Substitutions in a nanobody against a VRR-NUC domain-containing protein

The surface that the nanobody covered on this VRR-NUC domain-containing protein comprised two helices, a short strand and a basic loop, with nonpolar patches set among charged side chains. All structures and binding outcomes described here were computed, and none came from an assay.

Target sequence: MQRENDIERYLVKQMKDLGALCLKWTSPGTRGVPDRIVIYANHVYFVELKAPGKKPRADQVLMIEKIKDRGGEVFVISTKEEVKRFVDNLEDDREEADREYYDWIDERDQDEWFADEED

Starting nanobody: QVQLQESGGGLVQAGGSLRLSCTASGRPDDIEEIGWFRQAPGKEREFVATVEVEGDEPDYADSVKGRFTISRDNAKNTVYLQMNSLKPEDTAVYYCAAIFFVDGAYQFFTLYWGQGTQVTVSS

The predicted pose of the binder on its target:
Amino acid sequence: MQRENDIERYLVKQMKDLGALCLKWTSPGTRGVPDRIVIYANHVYFVELKAPGKKPRADQVLMIEKIKDRGGEVFVISTKEEVKRFVDNLEDDREEADREYYDWIDERDQDEWFADEED
Amino acid sequence: QVQLQESGGGLVQAGGSLRLSCTASGRPDDIEEIGWFRQAPGKEREFVATVEVEGDEPDYADSVKGRFTISRDNAKNTVYLQMNSLKPEDTAVYYCAAIFFVDGAYQFFTLYWGQGTQVTVSS
Repeated sequence: MQRENDIERYLVKQMKDLGALCLKWTSPGTRGVPDRIVIYANHVYFVELKAPGKKPRADQVLMIEKIKDRGGEVFVISTKEEVKRFVDNLEDDREEADREYYDWIDERDQDEWFADEED
Repeated sequence: QVQLQESGGGLVQAGGSLRLSCTASGRPDDIEEIGWFRQAPGKEREFVATVEVEGDEPDYADSVKGRFTISRDNAKNTVYLQMNSLKPEDTAVYYCAAIFFVDGAYQFFTLYWGQGTQVTVSS
């Protein structure tokens, strides 16, 4: 039986193994913020943790929507299996960012080559 | 596509009562929770009350507990907000919202909003 604290400890361990920051988020005077901020490979992720079978409260749902409306990535995680899928998502995002960077370098280098020749 | 139609807003004297209705259409069987939110001019939208479609325990913001009552009629896909002992600070646009929780890799939810109904409480 998985409890919210067990899931949070597993998340923190997995983020540490991945080399991601996984910091507890508190916001005095603001209700419903997600539990954790995760930073990895040029991405910022917000994580709300719940015990299995539990849903975010309505004030948390509103805050999550406000974050998403402003481009934030928010995940609600309630099982260790969902933590594993979150890790897969982070690794996919990192691999995609790496490919986009190298594609940009190739395009930049090709543009510089043409500009040098034609100027 | 979920559509939400609010009604019942209006002008009322402080201490008075008003009853809001929210009717869901499109795909109402997928809704897990319906609630009311409100937004006063110059303020952020805030939670008021919610009720699960399959449950009996409503939830309320502290500022309205004891004065507001949420109820539902599942046969009509309608949720009501009975507002008693109204105060000028209850003046706001009241929005109905439907919350869908999707079982999956990340337990996603989707929030759909109605168009809003104005409630004005005069002193």

Numbering ran sequentially along each chain, not by an antibody scheme. Most starting contacts came from the binder's CDR3 loop, where the substitutions lay unless noted otherwise. Each trial was built on the running best and compared with it.

The first trial, Q107A, shortened a binder glutamine that rested on target Val76 and hydrogen-bonded to Ser78. For binding to the target, Q107A was predicted to be inconsequential, and it was not kept. Alanine still touched Val76 and made backbone hydrogen bonds to it and Glu82, suggesting that the glutamine amide was dispensable.

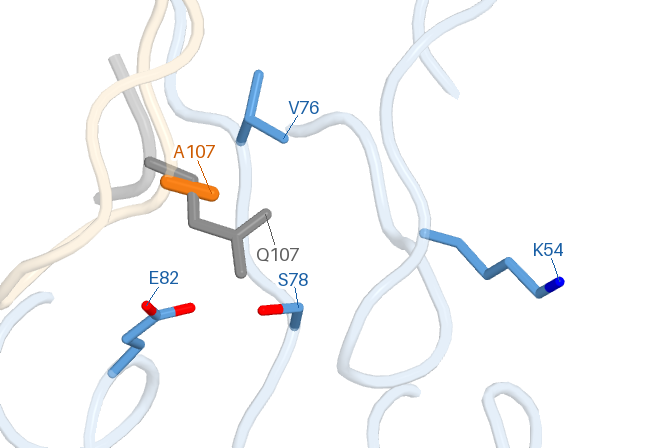
Q107A beside target Val76, Ser78 and Glu82, with the old side chain gray, the new one orange and target residues blue. In every panel, a dashed line is a polar contact in that particular model; a bond that most other predictions lack is treated as absent in the text.

A105E replaced an alanine lying against target Arg85. Once it was in the sequence, predicted affinity was higher, and the variant became the running best. The glutamate sat near target Glu82, a like charge, so its immediate contacts did not explain the gain.

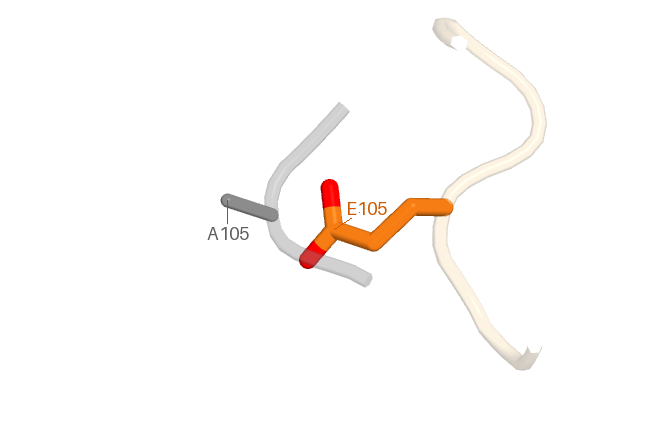
A105E, with the old binder laid onto the new pose and no target residue close enough to draw.

In E33Q/F101W/L111Q, the binder's CDR1 Glu33 had grazed the target's basic loop, Phe101 had covered target Lys55, Pro56 and Val61, and Leu111 had met Val61. Under this variant, the modelled interaction was strongly disfavoured, and it was dropped. No reliable pose emerged. A bulkier ring and a polar amide may both have fitted poorly around Val61.

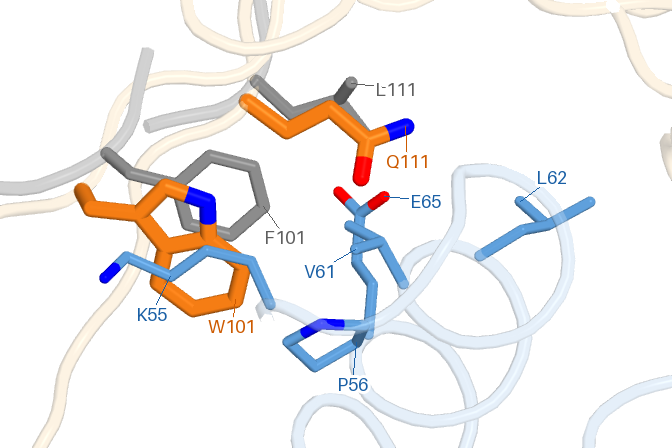
F101W and L111Q near target Lys55, Pro56, Val61, Leu62 and Glu65.

E32D/Q107L changed CDR1 Glu32 and Gln107, which by then only brushed target Lys55 and Val76, respectively. The pair was predicted to strengthen binding and was carried forward. Asp32 held no steady contact, whereas Leu107 lay against target Lys55, Pro56 and Val76, and binder Tyr106 gained contact with Glu82. Leucine plausibly filled a nonpolar niche, although its effect was not isolated.

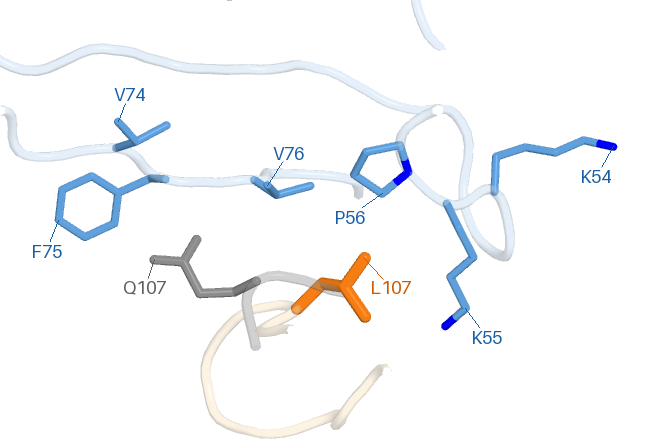
Q107L among target Lys55, Pro56 and Val76.

F101S/L111P removed the ring over target Lys55, Pro56 and Val61 and the leucine against Val61 and Glu65. These substitutions greatly weakened predicted binding and were discarded. The binder found no dependable pose, perhaps because serine offered little nonpolar surface and proline constrained the backbone.

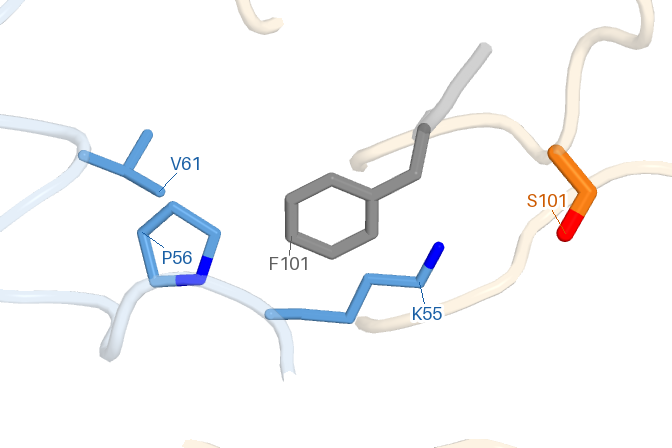
F101S, laid onto the earlier design's pose, near target Lys55, Pro56 and Val61.

D103G/E105D/F109Y altered binder Asp103, salt-bridged to target Lys55; Glu105, which rested on Arg85 with a backbone hydrogen bond; and Phe109, which covered Val61, Ile64 and Glu65. For predicted binding, the set was very harmful, and it was rejected. Tyr109 kept the ring's contacts and hydrogen-bonded to Glu65, but Gly103 lost the bridge and Asp105 scarcely reached Arg85. Those losses may have outweighed new salt bridges elsewhere.

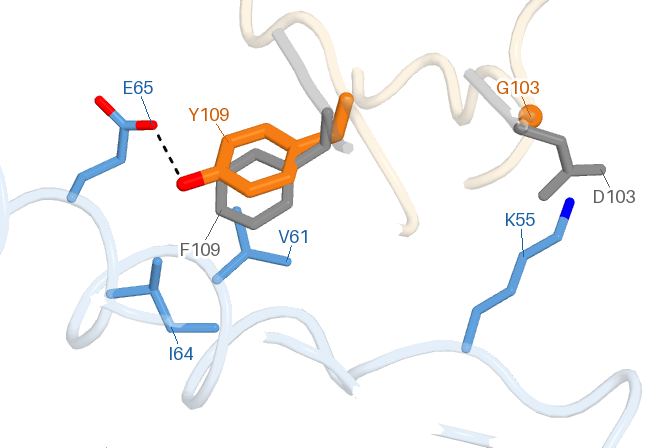
F109Y and D103G with target Lys55, Val61, Ile64 and Glu65.

I99R/F101R/D103S replaced the isoleucine on target Ala58, the ring over Lys55, Pro56 and Val61, and the aspartate paired with Lys55. With these in place, computed affinity was far lower, and the running best stood. No pose was trustworthy. Adding two positive charges and removing a negative one beside target Lys55 and Arg57 probably caused repulsion.

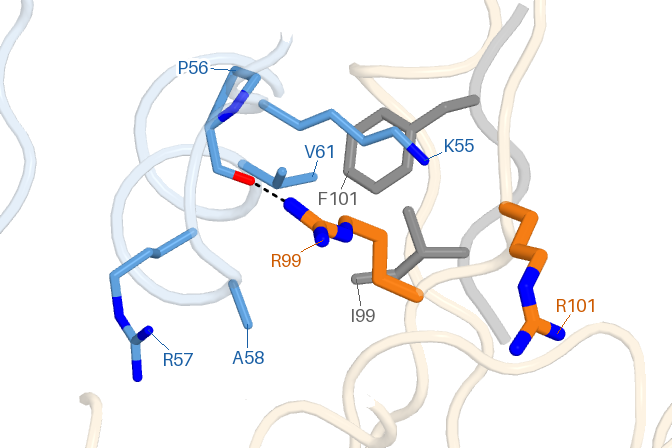
I99R and F101R near target Lys55, Pro56, Arg57, Ala58 and Val61.

D59E/Y106L/F109I involved the binder's CDR2 Asp59, which skimmed target Arg57, and two rings. Tyr106 had lain against target Phe75, Ile77, Glu82 and Arg85, hydrogen-bonding to Asn89 and the Arg85 and Phe86 backbone, while Phe109 had covered Val61, Ile64 and Glu65. The predicted interaction was disfavoured, and the variant was set aside. Glu59 remained marginal, Ile109 met Pro56 and Val61, and Leu106 reached only Phe75 and Glu82, apparently underfilling its pocket.

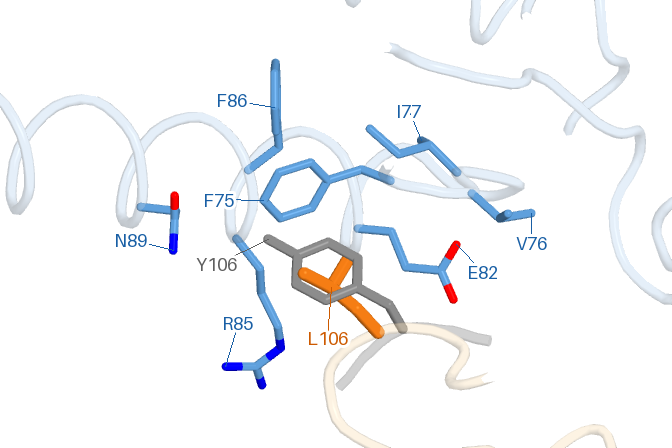
Y106L among target Phe75, Ile77, Glu82, Arg85, Phe86 and Asn89.

I99T/Y106N/F109H made the same two ring positions more polar, along with the isoleucine on target Ala58. It was predicted to weaken binding greatly and was not retained. Thr99 stayed on Ala58, but Asn106 hardly engaged its pocket and His109 touched only Pro56. The pose shifted, and binder Phe101 left Pro56 and Val61, consistent with a loss of nonpolar anchoring.

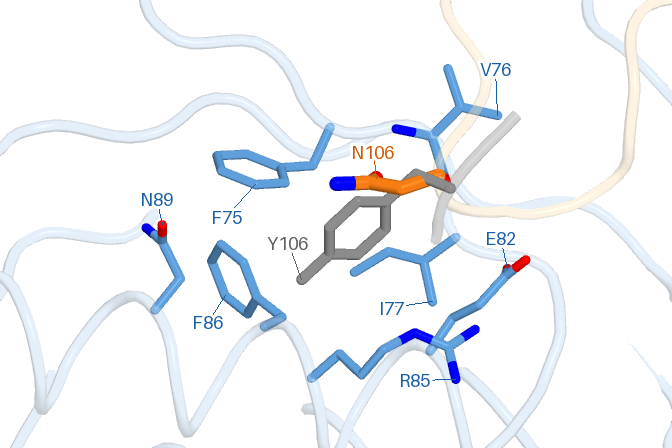
Y106N near target Phe75, Ile77, Glu82, Arg85 and Phe86.

I99Y/F109M/L111Y changed three binder residues along one target helix, where they had touched Ala58, Val61, Ile64 and Glu65. The combination sharply weakened modelled binding and was dropped. With no credible pose to inspect, crowding by the two tyrosines remained only a possible reason.

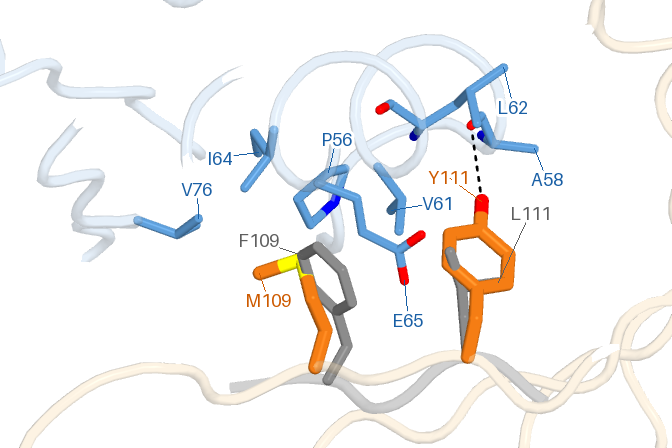
F109M and L111Y near target Val61, Leu62, Ile64 and Glu65.

L111M alone exchanged the leucine against target Val61 and Glu65. For predicted binding it made little difference, and leucine stayed. Methionine kept both contacts, so another nonpolar chain of similar size seemed to serve equally well.

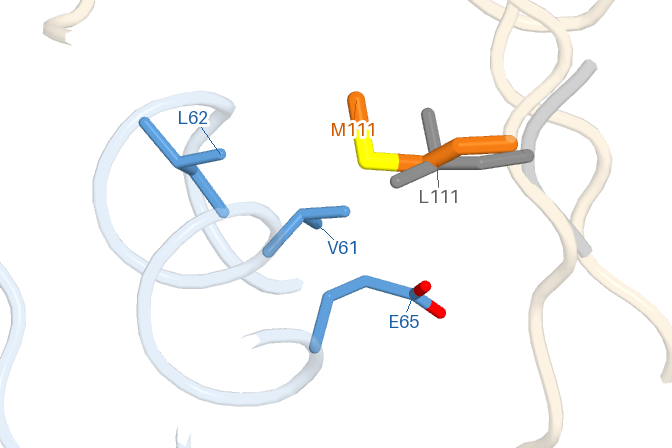
L111M beside target Val61, Leu62 and Glu65.

F101L/D103E changed the ring over target Lys55, Pro56 and Val61 and the aspartate bridged to Lys55. Once both were present, expected affinity was much lower, and neither was kept. Leu101 touched only Lys55, Glu103 had no stable partner, and binder Leu107 lost Lys55 and Pro56. The grip on the target's loop appeared to have loosened.

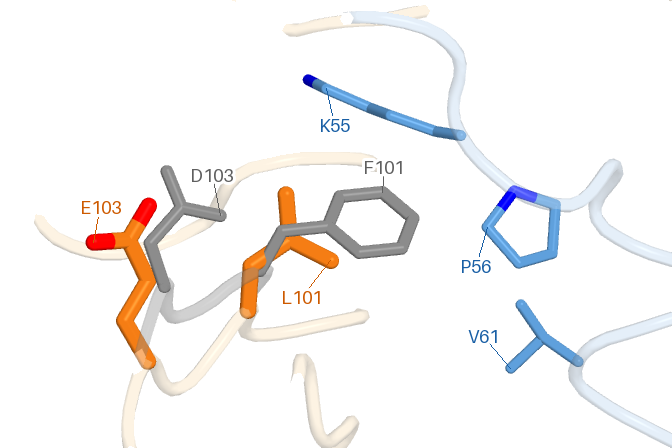
F101L and D103E with target Lys55, Pro56 and Val61.

Y106F removed the hydroxyl from the tyrosine that lay in the pocket by target Phe75 and hydrogen-bonded to Arg85, Phe86 and Asn89. Under this variant, the predicted interaction was favoured, making it the running best. Phenylalanine gave up those bonds but packed against Phe75, Ile77, Glu82, Arg85 and now Phe86. The hydrogen bonds may not have repaid the cost of stripping water from the hydroxyl.

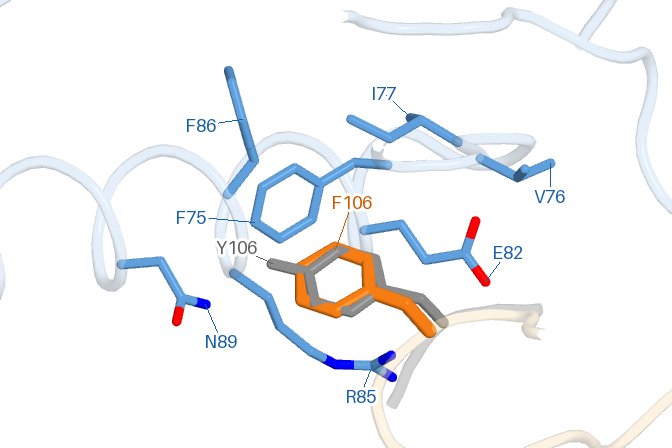
Y106F among target Phe75, Ile77, Glu82, Arg85, Phe86 and Asn89.

F106Y/F109L restored the hydroxyl in that pocket and replaced the ring on target Val61, Ile64 and Glu65. The pair was predicted to weaken binding and was rejected. Tyr106 regained its hydrogen bonds but no longer packed against Glu82 or Phe86, and Leu109 lost Glu65. Reversing the previous gain could have sufficed, leaving the leucine's role uncertain.

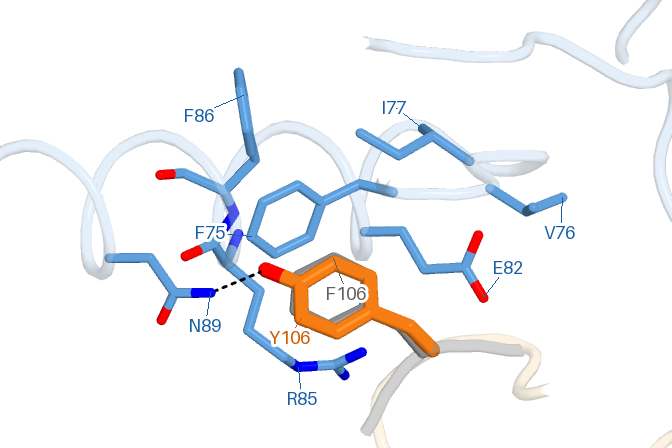
F106Y among target Phe75, Ile77, Arg85, Phe86 and Asn89.

V53L/P58I/F108D changed three binder residues without steady target contacts, the first two in CDR2. Together they strengthened computed binding and were adopted. Leu53 and Ile58 remained unengaged, while Asp108 formed a salt bridge with target Lys68. That bridge may have helped, though the CDR2 substitutions could have acted indirectly.

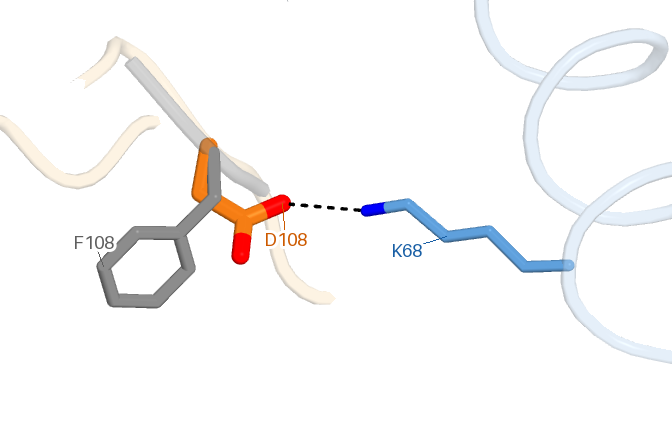
F108D beside target Lys68.

F101L by itself replaced the ring over target Lys55, Pro56 and Val61. For predicted binding it was harmful, and phenylalanine stayed. Leucine again reached only Lys55 and binder Leu107 lost Pro56, although binder Glu52 now touched Lys55. The broad ring seemed necessary to span loop and helix.

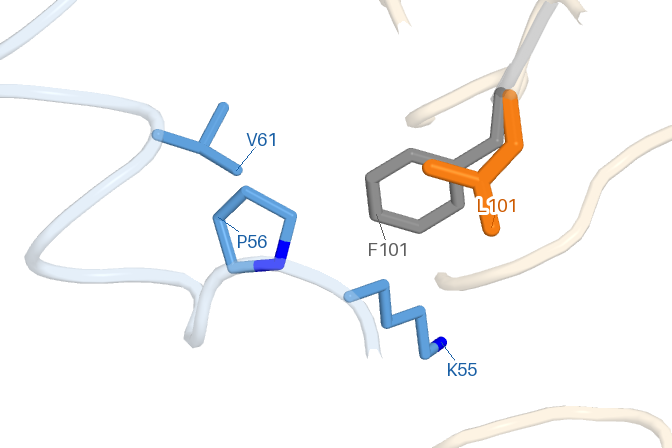
F101L near target Lys55, Pro56 and Val61.

D103R/D108T/F109S removed the aspartates bridged to target Lys55 and Lys68 and the ring on Val61, Ile64 and Glu65. With these substitutions, predicted affinity was higher, and all were kept. Arg103 formed a salt bridge with target Glu82, Thr108 had no steady contact, and Ser109 touched only Val61. The new charge pair may have offset the losses, but the contacts did not fully explain the gain.

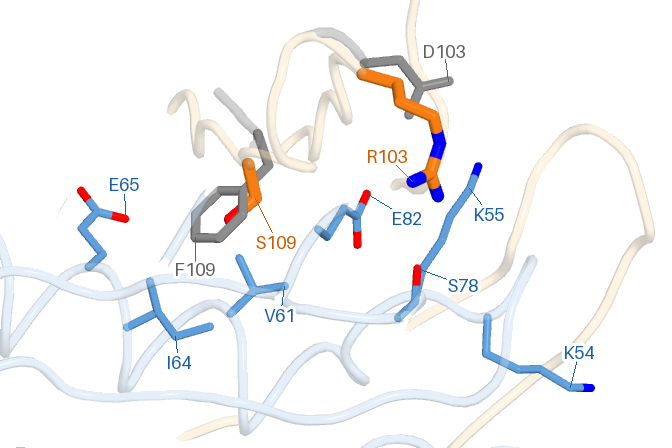
F109S and D103R with target Lys55, Val61, Ile64, Glu65 and Glu82.

That variant was the overall best. It carried E32D, V53L, P58I, D103R, A105E, Y106F, Q107L, F108T and F109S, had a confidently modelled interface, and was predicted to bind far better than the starting nanobody.

Final nanobody: QVQLQESGGGLVQAGGSLRLSCTASGRPDDIDEIGWFRQAPGKEREFVATVELEGDEIDYADSVKGRFTISRDNAKNTVYLQMNSLKPEDTAVYYCAAIFFVRGEFLTSTLYWGQGTQVTVSS

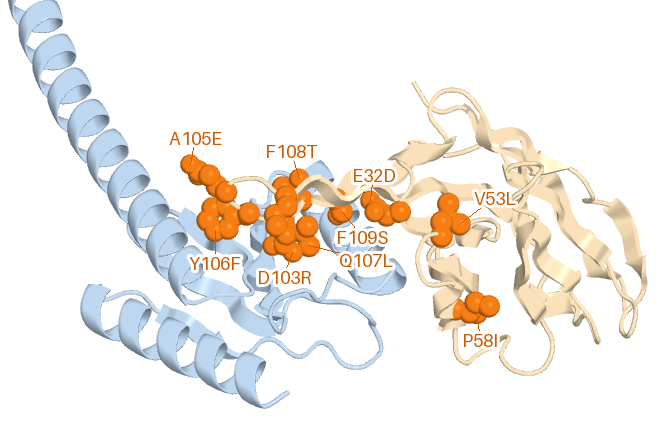
The final complex, with the target pale blue, the binder pale orange and side chains that differ from the start as orange spheres.

The predictions favoured two aromatic anchors on the binder, each supported by a single substitution: Phe101 across target Lys55, Pro56 and Val61, and Phe106 in the pocket of Phe75, Ile77, Glu82, Arg85 and Phe86. Glutamate was preferred to alanine at binder position 105, beside target Arg85. Medium-sized nonpolar side chains suited the positions around the anchors, with Ile99 on target Ala58 and Val61, Leu107 on Val76, and leucine or methionine at 111. Binder framework residues Phe37, Phe47 and Trp113 added cover over target Ala58 and Leu62.

Around these contacts, the best model paired binder Asp32 with target Lys55, Glu44 with Lys66 and Arg70, Asp62 with Arg31, and Arg103 with Glu82. Neither the bridge to target Lys68 nor a ring at binder position 109 appeared essential. The predictions argued against leucine at 101 and a hydroxyl on the ring at 106. Less certainly, because these came only in combinations, they disfavoured other replacements at 101, smaller side chains at 106, and polar or bulky residues at 99 and 111.